Target, the Drosophila melanogaster low molecular weight phosphotyrosine protein phosphatase 2 (primo-2): MGKRSQKSSVLMVCVGNLCRSPIAEAVMRDLVARAGLQGEWHVESAGIEDWHSGHQPDERALNVLARHNIEYNGKARVLAPEDFLEFDYIFAMDLSNLAALRRMAPKGTTAKLLILGNFGLKPDERIIEDPYYDIGEASFEEIYRQCSIACRNFLKQARLKQIM

Starting binder, a nanobody (VHH): EVQLVESGGGLVQPGGSLTLSCAASGSTFSIYALAWYRQAPGKKRELVAGITSGGRTVYMDSVKGRFTISRDNAKNSVYLQMNSLRAEDTAVYYCAAHTWSEPYGRLDYWGQGTLVTVSS

Backbone model:
Amino acid sequence: MGKRSQKSSVLMVCVGNLCRSPIAEAVMRDLVARAGLQGEWHVESAGIEDWHSGHQPDERALNVLARHNIEYNGKARVLAPEDFLEFDYIFAMDLSNLAALRRMAPKGTTAKLLILGNFGLKPDERIIEDPYYDIGEASFEEIYRQCSIACRNFLKQARLKQIM
Amino acid sequence: EVQLVESGGGLVQPGGSLTLSCAASGSTFSIYALAWYRQAPGKKRELVAGITSGGRTVYMDSVKGRFTISRDNAKNSVYLQMNSLRAEDTAVYYCAAHTWSEPYGRLDYWGQGTLVTVSS
């Protein structure tokens, strides 16, 4: 709470906080660090469902991140009502996630609820699909690619507005 | 440990119906995401339908509207109702249970498979 009073804050959200949102969080945090912006940006992730709270991410997500030299030590947590007031941006991975966010948002919500893929991805790639039931790591690598483009594009846009 | 046993496969004519069942022993299903996958000859195993512990479902496009996944946690069972069957639905169907185990992460359990043949 106190550390976010002077930072822009981003929350990445998917259903379980095991597959997509950890990748998005890790990618955004890595981009912030590489740009020397750790003092200006706070990044977390959370899930809509709570039965995975405390679990590490899907091993396939961790493997993809490791192949791209990104370490991730976070654990799954459930989205809380406070998140809608404490974060500047809450990113959904797909339309189902966005609909859930809108239903859960308390009256007076100040966070912007957005689709992550709307930042810089082509129209047919803007939905970051749930890989949970997929076999193998190919869909996780695609998610990494989508998150990389979207997070980079978002960060660029956000920084231009802050300068102006 | 979880052991999964599928049943209900067999030969059926195009347009027909079949119900697959999967029962677990050794653990309760209530915390698991459950799914049916299938593998046709020479193809990779692919998701057919999934159901979360909270009851939300997902279906591959080609079966949506024809197949229904359901779960009965009290009986440790998951079902796949298959209607309007087509020749392309011919495959070995596998039941799967997906969970997370501390500290090992994701754990997947698979049944041995049950053959569904759709042929006139």

The site consists mostly of target loops. One stretch carries Glu49, Trp51, His52, His55, Gln56 and Asp58, and another carries Asp130, Tyr132, Tyr133 and Ile135. The target's Val15 and helical Arg60 complete this aromatic and charged surface.

All structures and binding changes here are computed predictions, not measurements. Numbering is sequential along each chain, with no antibody scheme, and residues below are the binder's unless marked as the target's. Each variant is built on the template, the best design so far.

## Variant 1

Q: What do S30R, V58K and Y104H, one swap in each CDR loop, do to the starting design?

A: Together they are predicted to boost binding greatly, and the variant becomes the template. The starting design cannot be placed reliably on the target. Now Arg30 lies against target Trp51 and hydrogen-bonds to its backbone, while Lys58 lies against target Tyr133 and hydrogen-bonds to the backbone of target Asp130. His104 only grazes target Gln56 and Glu59. Long side chains with hydrogen-bonding tips plausibly suit rings beside exposed backbone, though no single swap can take the credit.

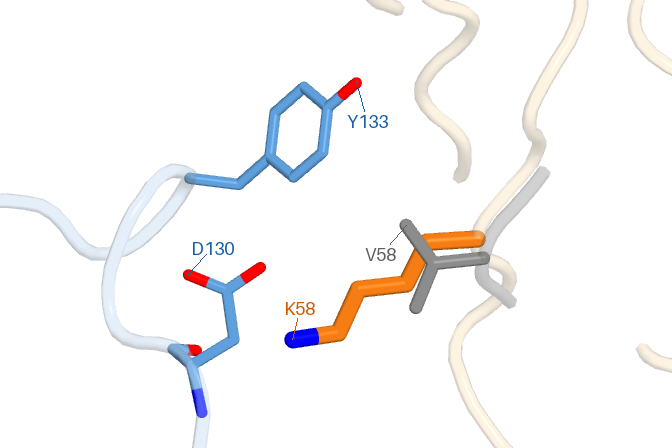
V58K, with the old side chain gray, the new one orange, and target Asp130 and Tyr133 blue. These views use one predicted model apiece and draw its polar contacts as dashes; only those that persist from model to model count as bonds in the text.

## Variant 2

Q: How does the binder fare with G50M and H98F?

A: The pair is predicted to diminish binding sharply, so the template stays. Gly50 sits at the edge of target Tyr133, and His98 rests against target Tyr132 and Tyr133. After the swaps, no reliable binding arrangement emerges. Added bulk may crowd these tyrosines, but either swap could be responsible.

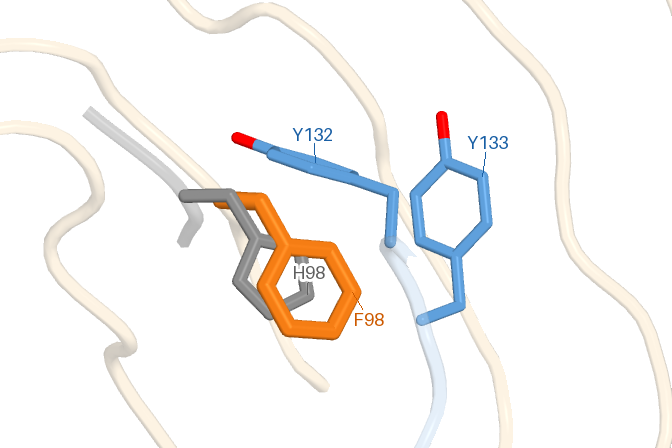
H98F beside target Tyr132 and Tyr133.

## Variant 3

Q: What about L107T alone, in CDR3?

A: Predicted binding is essentially unchanged, and the swap is not kept. Neither leucine nor threonine holds a contact with the target. Elsewhere, Tyr37 meets target Tyr133 and Arg56 settles against target Val15 and Glu49, without evident benefit.

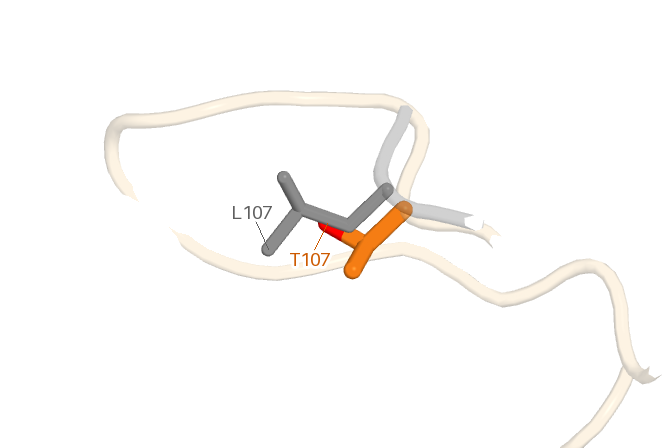
L107T, with no target residue close enough to draw.

## Variant 4

Q: What if two basic CDR2 residues trade places, through R56K and K58R?

A: This probably diminishes predicted binding, and the template stands. Arg56 forms a salt bridge with target Glu49, whereas Lys56 makes no lasting contact. Position 58 stays against target Tyr133 and exchanges its backbone hydrogen bond to target Asp130 for a salt bridge. The shorter lysine may fail to reach target Glu49, though the swaps are not separated here.

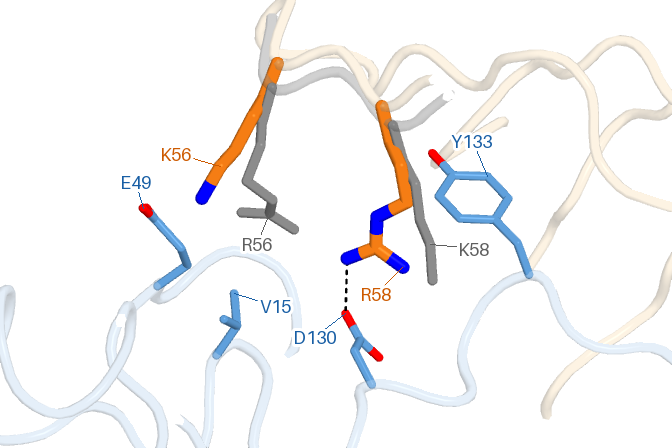
K58R and R56K with target Val15, Glu49, Asp130 and Tyr133.

## Variant 5

Q: What happens when K58R is paired with L107T?

A: Binding is predicted to diminish, so neither is adopted. Arg58 retains the lysine's contacts and adds a salt bridge to target Asp130. However, Arg56 loses its bridge to target Glu49, and the Ile51 backbone loses a hydrogen bond to target Tyr133. The local gain may be outweighed by these losses nearby.

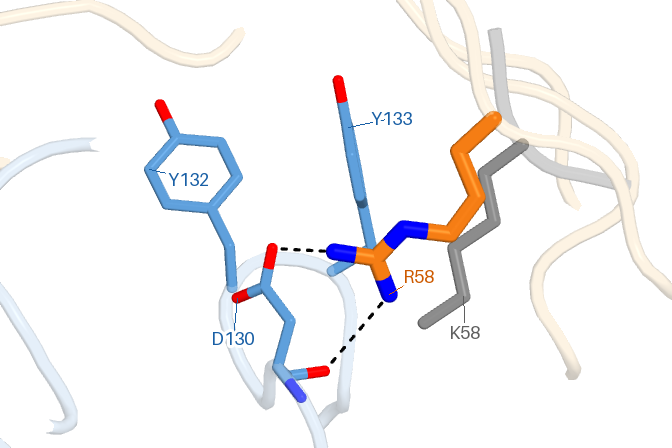
K58R with target Asp130, Tyr132 and Tyr133.

## Variant 6

Q: How do R30S, S53Y and K58R work out together?

A: They are predicted to boost binding, and all three enter the template. Ser30 gives up the arginine's hold on target Trp51 and only brushes it. Tyr53 loses even the serine's faint contact with that ring. Arg58 makes the same contacts as lysine, and Tyr37 gains packing against target Tyr133. These contacts do not readily explain the improvement.

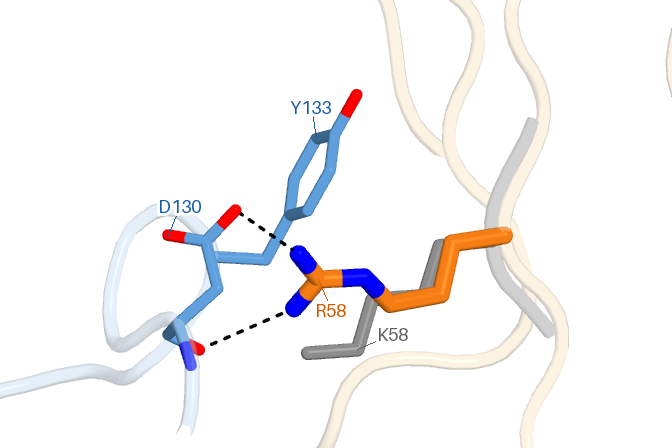
K58R beside target Asp130 and Tyr133.

## Variant 7

Q: What follows from R56H, H104S and L107T?

A: Predicted binding diminishes slightly, leaving the template in place. His56 still touches target Val15, but a hydrogen bond to target Ser96 replaces the salt bridge to target Glu49. Ser104 loses the histidine's faint contacts, position 107 stays clear, and Trp110 leaves target Ile135. A new hydrogen bond from Thr52 to target Glu49 may partly offset the missing charge pair.

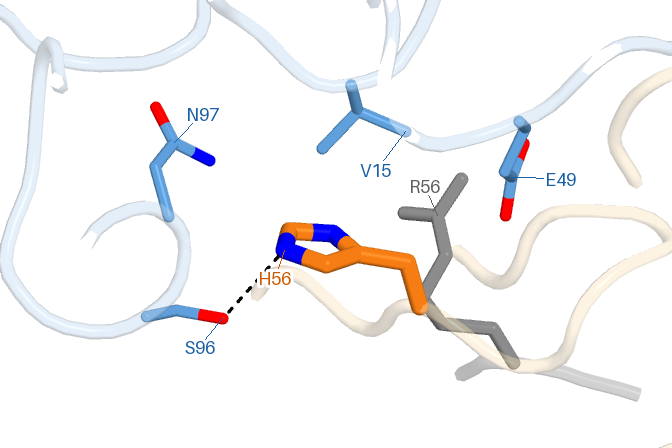
R56H among target Val15, Glu49, Ser96 and Asn97.

## Variant 8

Q: In CDR1, what is the effect of F29V with S30R?

A: A slight boost in binding is predicted, and both swaps carry forward. Position 29 has no stable target contact with either side chain. Arg30 packs against target Trp51, which serine hardly reaches. Covering that broad ring is a plausible source of the gain, although Val29 could contribute through loop shape.

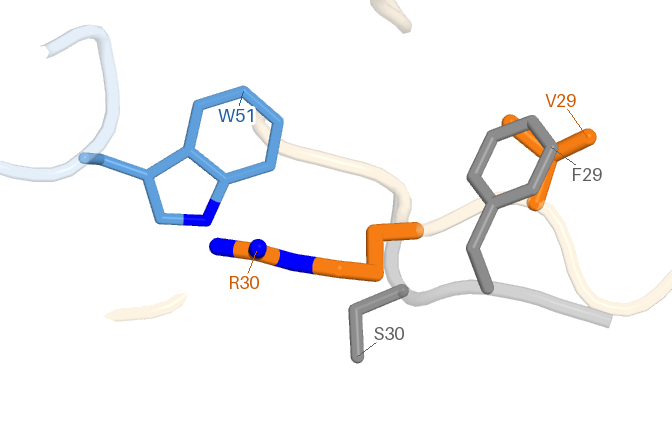
S30R and F29V with target Trp51.

## Variant 9

Q: What does R58K do on its own?

A: Binding is predicted to hold level, so Arg58 stays. Both residues hydrogen-bond to the backbone of target Asp130 and lie against target Tyr133, suggesting that either long, basic side chain serves in this template. Trp100 also picks up target Leu18, to no apparent advantage.

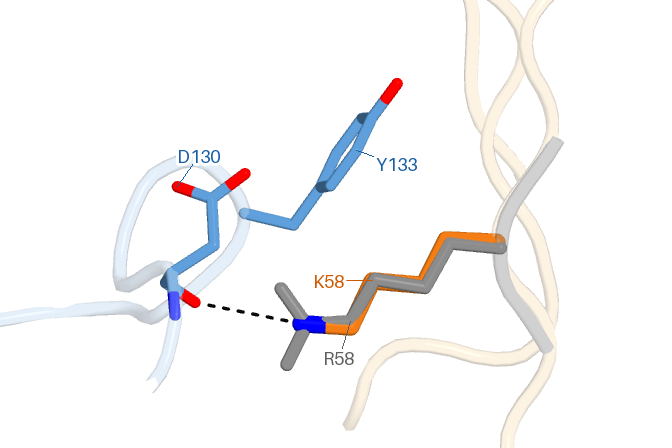
R58K beside target Asp130 and Tyr133.

## Variant 10

Q: And if R58K comes with G54S and the framework swap M60A?

A: The trio is predicted to diminish binding slightly and is set aside. Lys58 preserves the arginine's contacts, Ser54 skims target Glu49 where glycine holds nothing, and position 60 stays off the target. Arg56 gains a salt bridge to target Asp130, and Trp100 meets target Leu18, so the contacts leave the small decline unexplained.

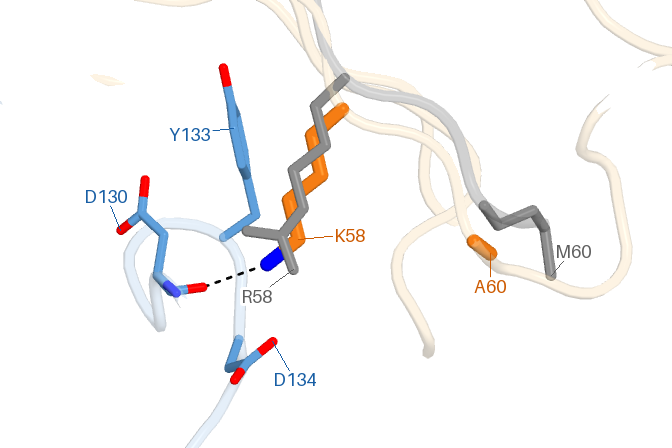
R58K and M60A with target Asp130, Tyr133 and Asp134.

## Variant 11

Q: Where do R58K, G105A and L107T lead?

A: They diminish predicted binding, and the template is retained. Lys58 keeps target Tyr133 but lacks the backbone hydrogen bond to target Asp130. Position 107 remains out of contact. Unlike glycine, Ala105 presses on target Gln56, while Trp100 leaves that residue and gains target Leu18 and His52. The added methyl may rearrange CDR3 unfavorably, or the lost hydrogen bond may matter.

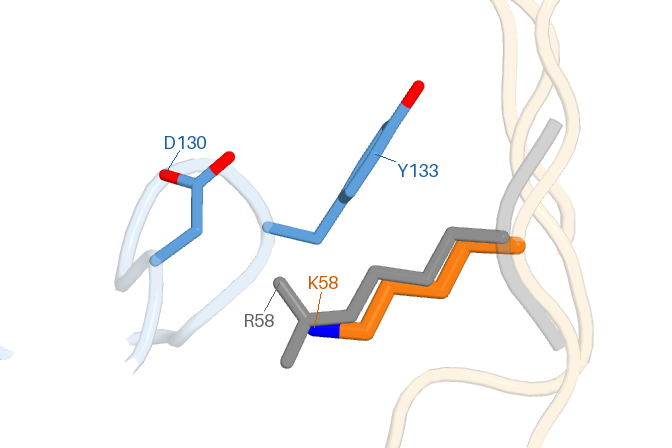
R58K with target Asp130 and Tyr133.

## Variant 12

Q: What comes of combining M60A and L107T?

A: The combination is predicted to boost binding slightly and becomes the template. Neither position holds a target contact before or after. Elsewhere, Arg106 gains packing against target Asp58, and Trp100 loses it against target Gln56. Any benefit is presumably indirect, perhaps through how CDR3 sits.

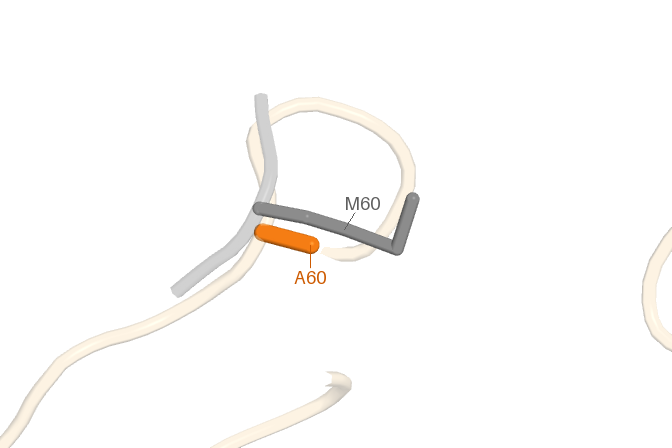
M60A, with no target residue near enough to show.

## Variant 13

Q: How does this template respond to G54S and R58K?

A: Predicted binding stays about the same, and neither swap is kept. Ser54 adds only a glancing contact with target Glu49. Lys58 remains against target Tyr133 and replaces the arginine's salt bridge to target Asp130 with a backbone hydrogen bond, apparently an even exchange.

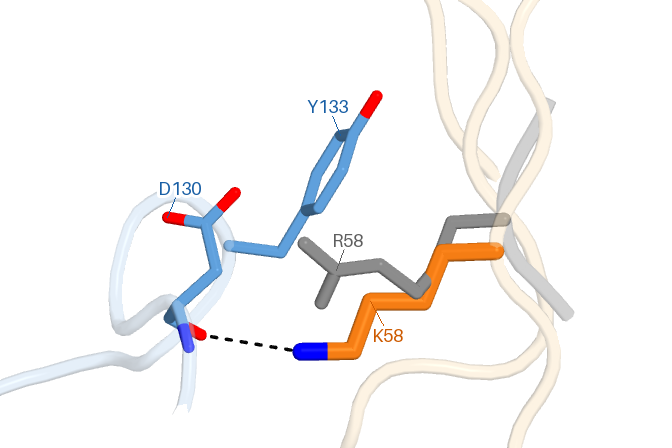
R58K next to target Asp130 and Tyr133.

## Variant 14

Q: What does H98F do by itself?

A: This swap is predicted to diminish binding, so His98 remains. Both rings pack against target Tyr132 and Tyr133. With phenylalanine, however, Tyr32 loses packing against target Glu49 and Arg106 against target Asp58, even as Arg56 and Trp100 gain contacts. The smaller, polar histidine may fit beside the tyrosines with less disturbance to the rest of the interface.

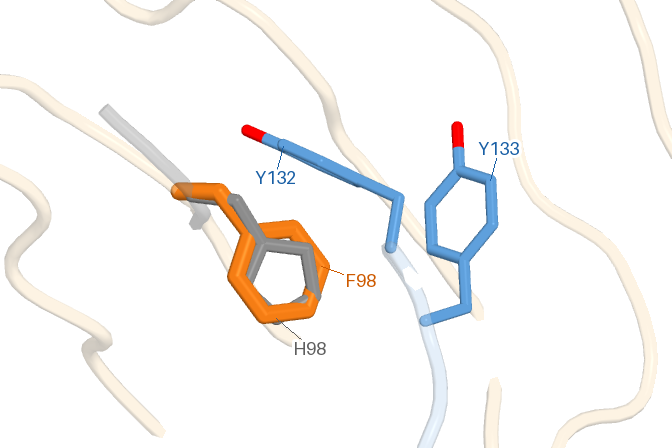
H98F with target Tyr132 and Tyr133.

## Variant 15

Q: What is the result of R106K in CDR3?

A: Diminished binding is predicted, and the template keeps arginine. Arg106 packs against target Asp58 and Tyr132, forming a salt bridge with the first and a hydrogen bond to the backbone of the second. Lysine keeps only the tyrosine packing and still sits near the like charge of target Arg60. Trp110 also loses target Ile135, while Arg56 and Trp100 gain contacts. Arginine's broad guanidinium group seems to engage two partners in a way that lysine's amine cannot.

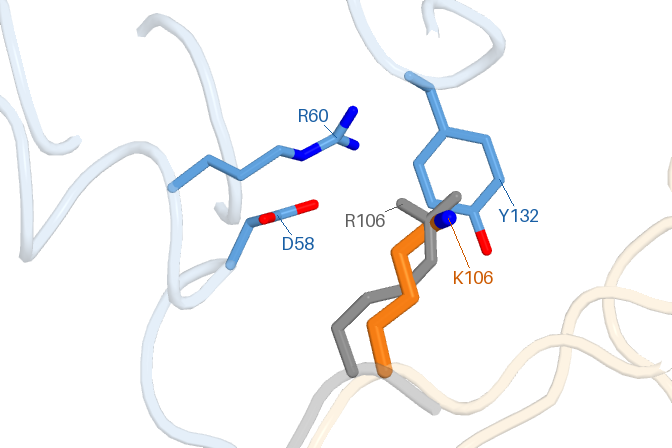
R106K among target Asp58, Arg60 and Tyr132.

## Variant 16

Q: How do T52S, R58K and H104S fare?

A: They are predicted to diminish binding and are not carried forward. Position 52 still just brushes target Tyr133, and position 104 stays at the fringe near target Gln56. Lys58 trades the salt bridge to target Asp130 for a backbone hydrogen bond, and Arg106 loses packing against target Asp58. That loss may contribute, but it cannot be assigned to one swap.

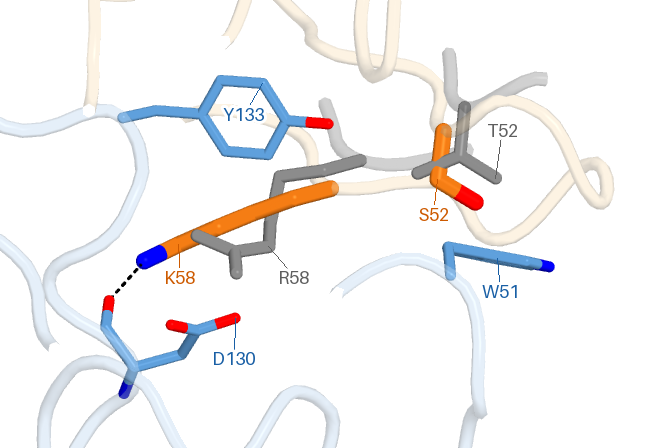
R58K and T52S with target Trp51, Asp130 and Tyr133.

## What the target wants

The best design overall is variant 12: EVQLVESGGGLVQPGGSLTLSCAASGSTVRIYALAWYRQAPGKKRELVAGITYGGRTRYADSVKGRFTISRDNAKNSVYLQMNSLRAEDTAVYYCAAHTWSEPHGRTDYWGQGTLVTVSS

It carries F29V, S30R, S53Y, V58R, M60A, Y104H and L107T. Its interface is confidently modelled, and it is predicted to bind far better than the start.

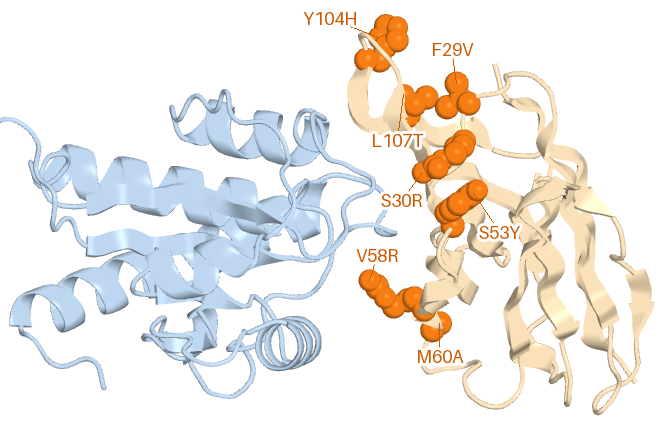
The final complex, with the target pale blue, the binder pale orange, and side chains that differ from the start as orange spheres.

The predictions favor a binder that surrounds target Tyr133, here with Ala33, Ala35, Tyr37, Leu47, Arg58 and His98. Framework residues Tyr37, Arg45 and Trp110 cover target Ile135. Along the other stretch, Arg30 and Tyr32 lie against target Trp51, Tyr32 hydrogen-bonds to target Glu49, and Trp100 rests on target His55.

The clearest preferences, each isolated by a single swap, are histidine at 98 beside the target's tyrosines and arginine at 106 facing target Asp58. Combined swaps give weaker support to arginine at 56, opposite target Glu49. Position 58 favors a long, basic side chain near target Asp130, with arginine and lysine often comparable.

The predictions argue against phenylalanine at 98 and lysine at 106 and, more tentatively, against enlarging Gly50 or Gly105. They favor preserving the existing fit and polar contacts over simply adding new ones.